# Fitting a nanobody to a PepSY domain-containing protein

The nanobody covers a surface of β-strands and adjoining loops on its target, a PepSY domain-containing protein from Actinomycetota. The surface mixes aromatic and aliphatic side chains with acidic and polar ones.

Target sequence, possibly a single domain of the protein: MFEAVEFIEIQEEGRPNPTPSERVLGTFADEQEAVAVGRAAKDQFHSEGRAEYAWWVVRNQGAQLANWIADSSNNQEFVLDLRTGQLVEVE

Starting nanobody: QVQLVESGGGLVQAGGSLRLSCAASGSISSFLRVGWYRQAPGKQRELVAAITNRGNLKYADSVKGRFTLSRDNAKNTVYLQMNSLKPEDTAVYYCNVVKDRFYWGQGTQVTVSS

All structures and effects on binding here are computed, not measured. Each variant is made from the template, the best design so far, and compared with it. Numbering is sequential along each chain, not by an antibody scheme, and mutations are always in the binder.

## 1. R33→N, N56→H

Would ordering R33→N with N56→H give me a better predicted binder?

Result: No, a roughly equivalent one, so the template stays. In CDR1, R33 forms a salt bridge with target D71 and a hydrogen bond with Q76, while N33 keeps only the packing against target F78. Either residue at binder position 56 just grazes target E89. The arginine's polar contacts appear dispensable here.

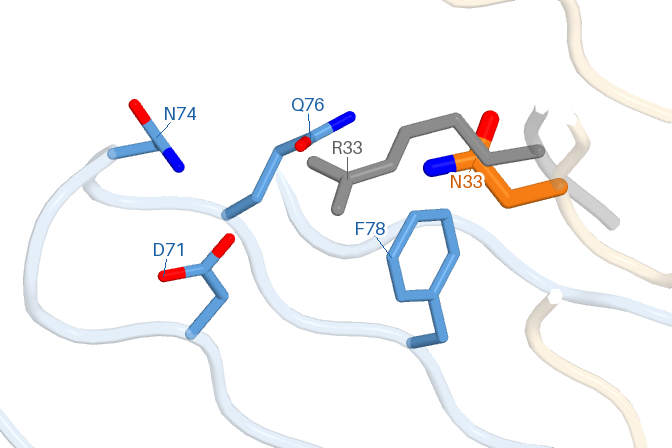
R33→N near target D71, N74, Q76 and F78, with the old side chain gray, the new one orange and target residues blue. These views use one predicted model apiece and draw its polar contacts as dashes; the text goes by what most predictions agree on, which may be fewer bonds.

## 2. D100→Q, R101→Y

Do D100→Q and R101→Y leave predicted binding unchanged?

Result: No, it goes down. In the template's CDR3, the D100 backbone hydrogen-bonds to target N67, and R101 pairs with target E9 while lying against W55. Tyrosine cannot replace that charge pair, a possible cause, but the variant has no reliable pose to check.

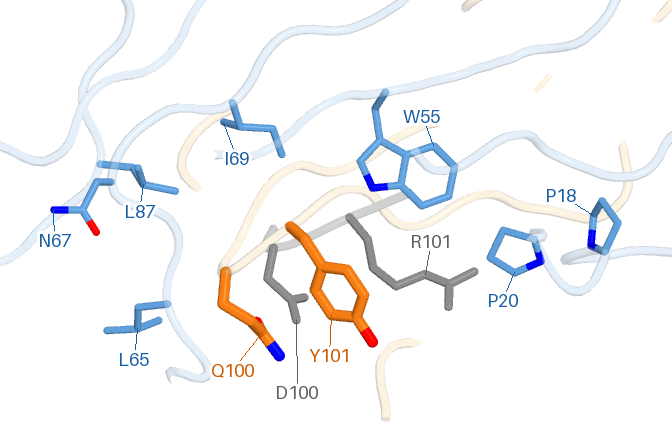
R101→Y and D100→Q near target W55, N67 and I69.

## 3. R54→D, K58→R, R101→F

Are R54→D, K58→R and R101→F favourable or unfavourable for predicted binding?

Result: Unfavourable. In CDR2, R54 brushes target V88 and K58 hydrogen-bonds to the backbone of target N74. The new contacts are uncertain. Removing two arginines, including the partner of target E9, and adding an aspartate may suit this acidic surface poorly.

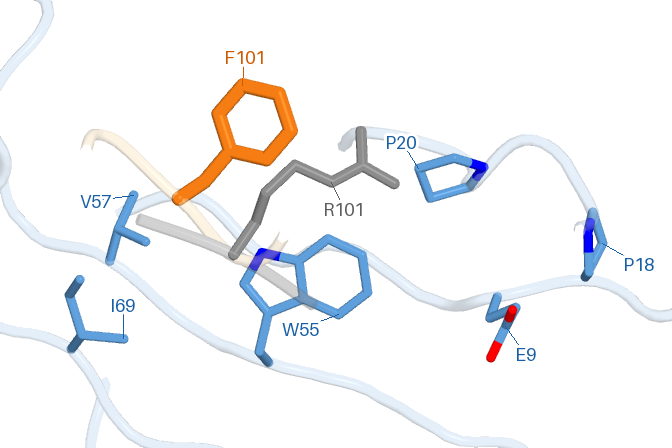
R101→F near target E9, W55 and I69.

## 4. D100→R, R101→F, F102→I

Would D100→R, R101→F and F102→I help or hurt the modelled interaction?

Result: Hurt. Binder F102 nestles among target Y53, W55, I69, A70 and D71, where isoleucine would offer less surface and no ring. The charge at 101 also goes. With three mutations and no dependable pose, the cause stays open.

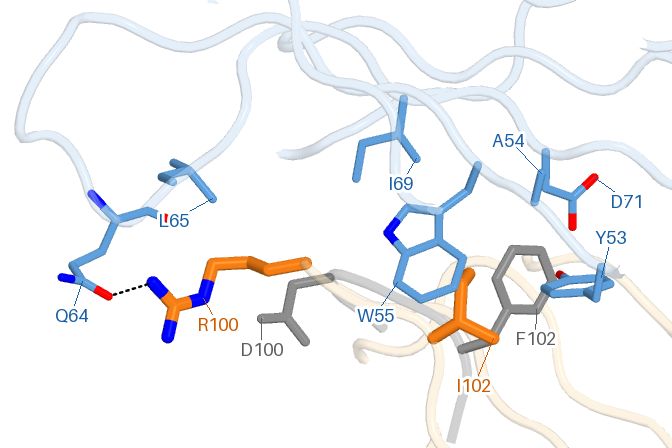
F102→I and D100→R near target Y53, W55, I69 and D71.

## 5. N56→I, D100→E

Should I expect a better binder from ordering N56→I with D100→E?

Result: Yes, a better predicted binder, which becomes the template. Binder I56 still only skims target E89. E100 trades the backbone hydrogen bond for light contact with target W55, N67 and I69, while framework Q39 gains packing against target E13. These small shifts do not clearly explain the gain.

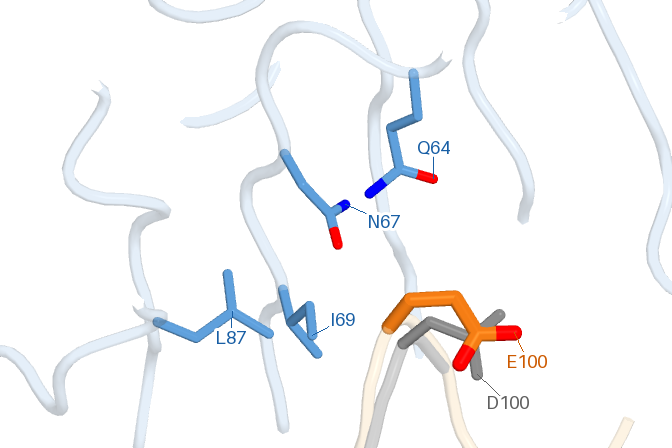
D100→E near target Q64, N67, I69 and L87.

## 6. R33→Y, K58→R, F102→I

Is computed binding unchanged by R33→Y, K58→R and F102→I?

Result: No, it falls sharply, and the binder cannot be placed with confidence. In the template, R33 pairs with target D71 and K58 hydrogen-bonds to target N74. Since variant 1 tolerates losing R33, the missing F102 ring is a plausible suspect, though a bulky tyrosine at 33 could also interfere.

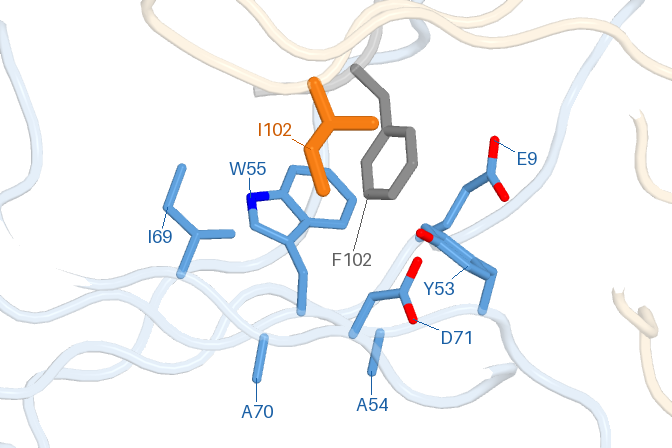
F102→I near target Y53, W55, I69, A70 and D71.

## 7. K99→L, E100→R, R101→F

Is the combination K99→L, E100→R and R101→F predicted to be favourable or unfavourable?

Result: Strongly unfavourable. Binder K99 and E100 touch the target only lightly, whereas R101 holds the salt bridge to target E9. No trustworthy pose emerges, but an arginine one position earlier apparently does not compensate.

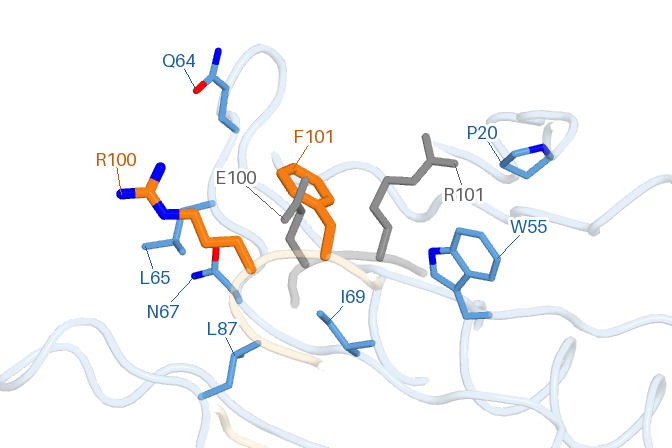
R101→F and E100→R near target W55, Q64, N67 and I69.

## 8. K58→Y, V98→L, Y103→F

Would K58→Y, V98→L and Y103→F help or hurt predicted binding?

Result: Hurt. In the template, K58 bonds to target N74, V98 rests on target I69 and F78, and Y103 grazes target N17. Leucine branches differently from valine and may fit less well, but the modelled complex is too uncertain to tell.

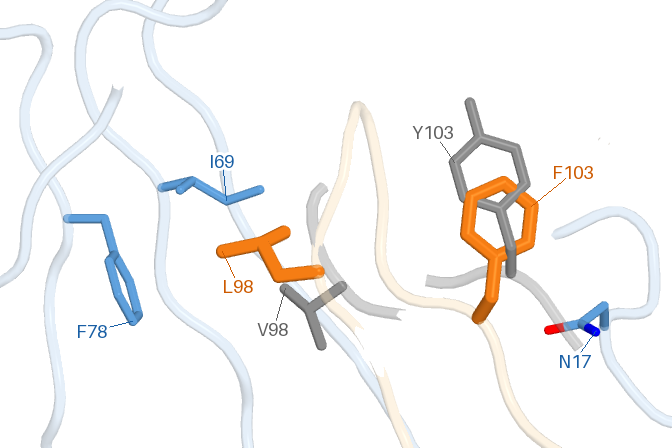
V98→L and Y103→F near target N17, I69 and F78.

## 9. R54→K, V98→I

Would ordering R54→K with V98→I improve on the template?

Result: No, it gives a worse predicted binder. R54 has no stable contact, while K54 packs against target L87 and hydrogen-bonds to its backbone. I98 covers target I69 and F78 as valine does. Binder Q39 loses its packing on target E13, but the contacts offer no clear explanation.

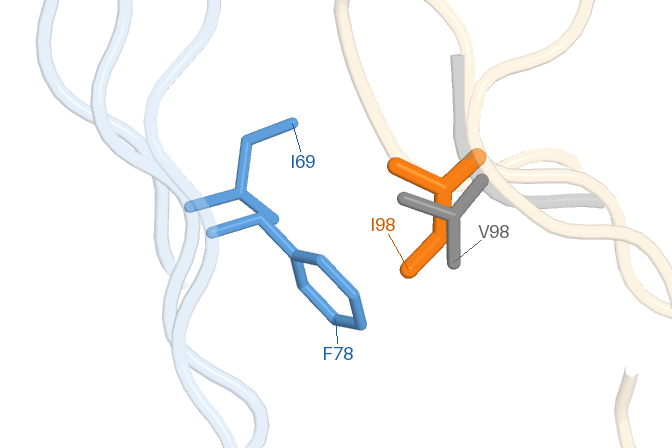
V98→I beside target I69 and F78.

## 10. E100→R, F102→I

Do E100→R and F102→I leave modelled binding unchanged?

Result: No, it drops steeply, leaving no credible pose. One mutation reverses a charge near target N67, and the other removes the ring lying against target Y53 and W55. Every variant with I102 so far loses ground, which suggests the ring matters.

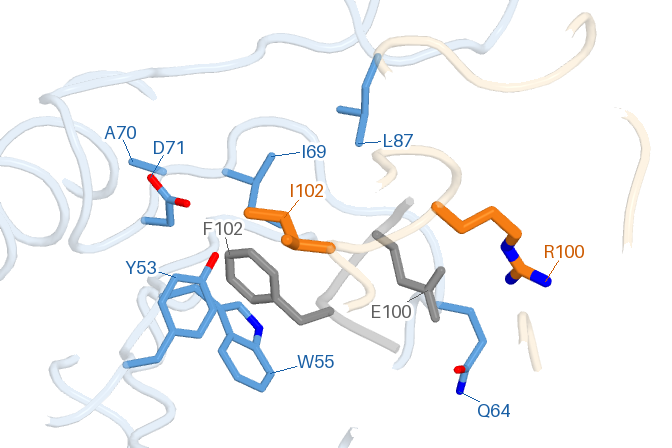
F102→I and E100→R near target Y53, W55, Q64 and I69.

## 11. F31→L, T52→N, V98→I

Are F31→L, T52→N and V98→I favourable or unfavourable for computed binding?

Result: Strongly favourable, and this is the new template. Where F31 makes no lasting contact, L31 in CDR1 packs against target G85 and Q86 and forms a backbone-to-backbone hydrogen bond with L87. N52 in CDR2 turns a light touch on target E89 into a hydrogen bond, and I98 extends its packing to target L87.

Binder E100 gains a backbone bond to target N67, while L32 loses its packing and R33 its salt bridge. Engaging the target strand around L87 probably outweighs those losses, though no single mutation can be credited.

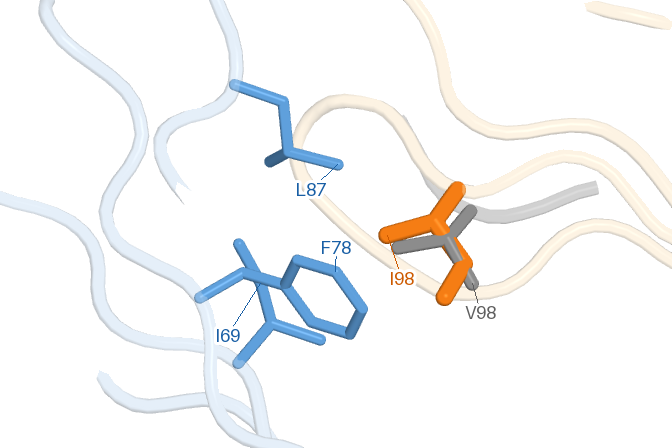
V98→I beside target I69, F78 and L87.

## 12. K99→S, F102→A

Would K99→S and F102→A help or hurt the predicted interaction?

Result: Hurt, badly. Binder K99 only brushes target I69, L80 and L87, but F102 is closely packed. The variant's placement is unreliable, though alanine would presumably leave a gap beside target Y53 and W55.

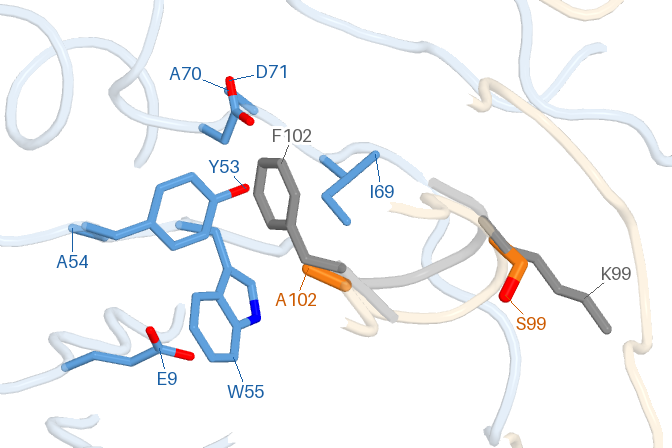
F102→A and K99→S near target Y53, W55, I69 and D71.

## 13. L31→M

Would ordering L31→M give me a better predicted binder than I have now?

Result: No, a far worse one. M31 makes no stable contact, giving up the packing on target G85 and Q86 and the backbone bond to L87. Binder I98 also leaves target L87, while L32 returns to it and R33 regains its salt bridge. The flexible, unbranched methionine seems unable to hold CDR1 against the strand.

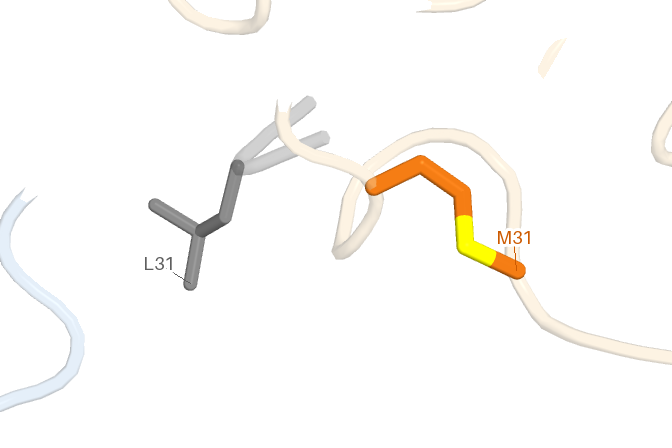
L31→M, with the old binder laid onto the new pose and no target residue close enough to draw.

## 14. L31→T

Does L31→T leave predicted binding unchanged?

Result: No, it goes up, and T31 enters the template. Threonine keeps the packing on target Q86 and the backbone bond to L87, and replaces packing on target G85 with a hydrogen bond to its backbone. A short side chain bearing a hydroxyl plausibly suits this exposed main chain.

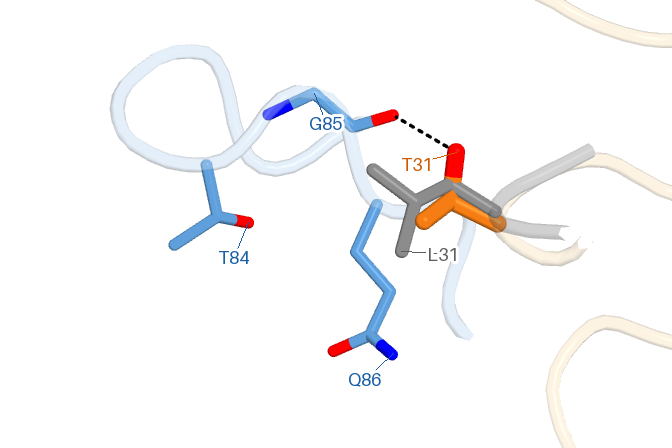
L31→T beside target T84, G85 and Q86.

## 15. N53→S, I98→V, E100→R

Are N53→S, I98→V and E100→R expected to be favourable or unfavourable for binding?

Result: Strongly unfavourable. Binder N53 packs against target L87 and bonds to its backbone, whereas S53 hardly reaches it. V98 loosens the packing on target I69, F78 and L87, and R100 lies against target Q64 without the bond to N67. Binder T31 also loses its backbone bond to target L87. New polar contacts from binder R45, L47 and K58 apparently cannot offset the looser hold on that strand.

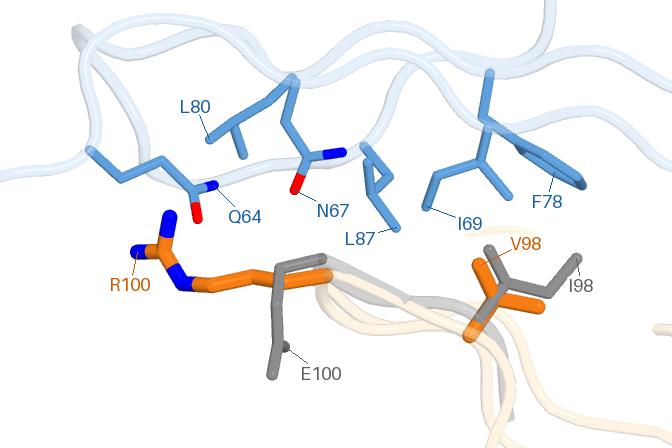
E100→R and I98→V near target Q64, N67, I69, F78 and L87.

## 16. T31→L, N53→S, R54→K

Would T31→L, N53→S and R54→K help or hurt computed binding?

Result: Help, and all three join the template. L31 packs against target G85 and Q86 and keeps the backbone bond to L87. This time S53 also bonds to the target L87 backbone, while K54, like R54, has no lasting contact. Framework W104 gains packing on target P16 and N17. Since threonine beats leucine in variant 14, the gain probably depends on the accompanying CDR2 mutations.

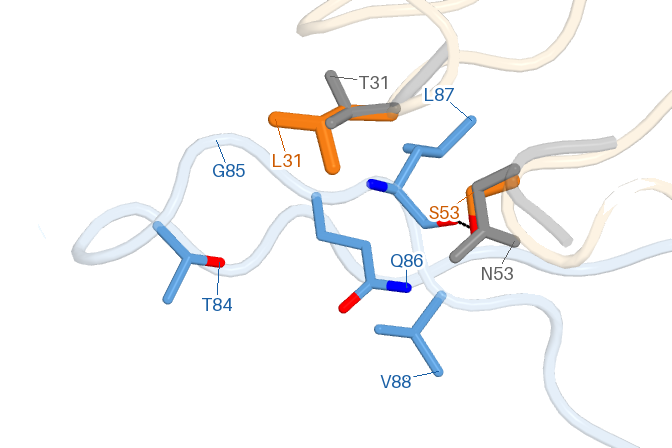
T31→L and N53→S near target G85, Q86, L87 and V88.

## 17. S53→K

Would ordering S53→K give me a better predicted binder?

Result: No, a far worse one. K53 loses serine's bond to the target L87 backbone and only grazes Q86. The backbone bonds from binder L31 to target L87 and from binder E100 to target N67 also disappear. Lysine is probably too long for this close approach.

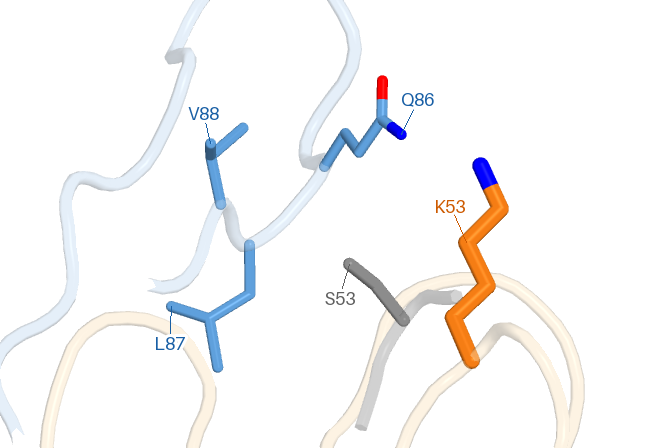
S53→K beside target Q86, L87 and V88.

## The final design

Variant 16 is the best overall, with a confidently modelled interface and far better predicted binding than the start. It carries F31→L, T52→N, N53→S, R54→K, N56→I, V98→I and D100→E.

Final sequence: QVQLVESGGGLVQAGGSLRLSCAASGSISSLLRVGWYRQAPGKQRELVAAINSKGILKYADSVKGRFTLSRDNAKNTVYLQMNSLKPEDTAVYYCNVIKERFYWGQGTQVTVSS

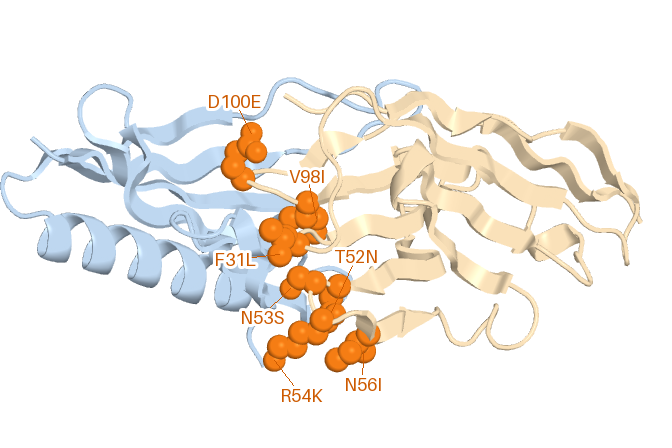
The final complex, with the target pale blue, the binder pale orange and side chains that differ from the start as orange spheres.

## What does this target want from a binder?

The predictions favour a close hold on the target strand from G85 to E89. Leucine or threonine at binder 31 supports backbone pairing with target L87, and serine or asparagine at 53 can bond to the same backbone. Binder N52 reaches target E89. I98 spans target I69, F78 and L87, though its value seems to depend on the surrounding mutations.

They also favour keeping the binder's aromatic F102 against target Y53 and W55, and its positive R101 beside target E9, although neither is mutated alone. Framework Y37, R45 and W104 add further contacts, but their replacement is untested.

The clearest things to avoid are methionine at binder 31 and lysine at 53, each very costly by itself in the predictions. Arginine at 100, an aromatic at 101, and isoleucine or alanine at 102 appear only in losing combinations.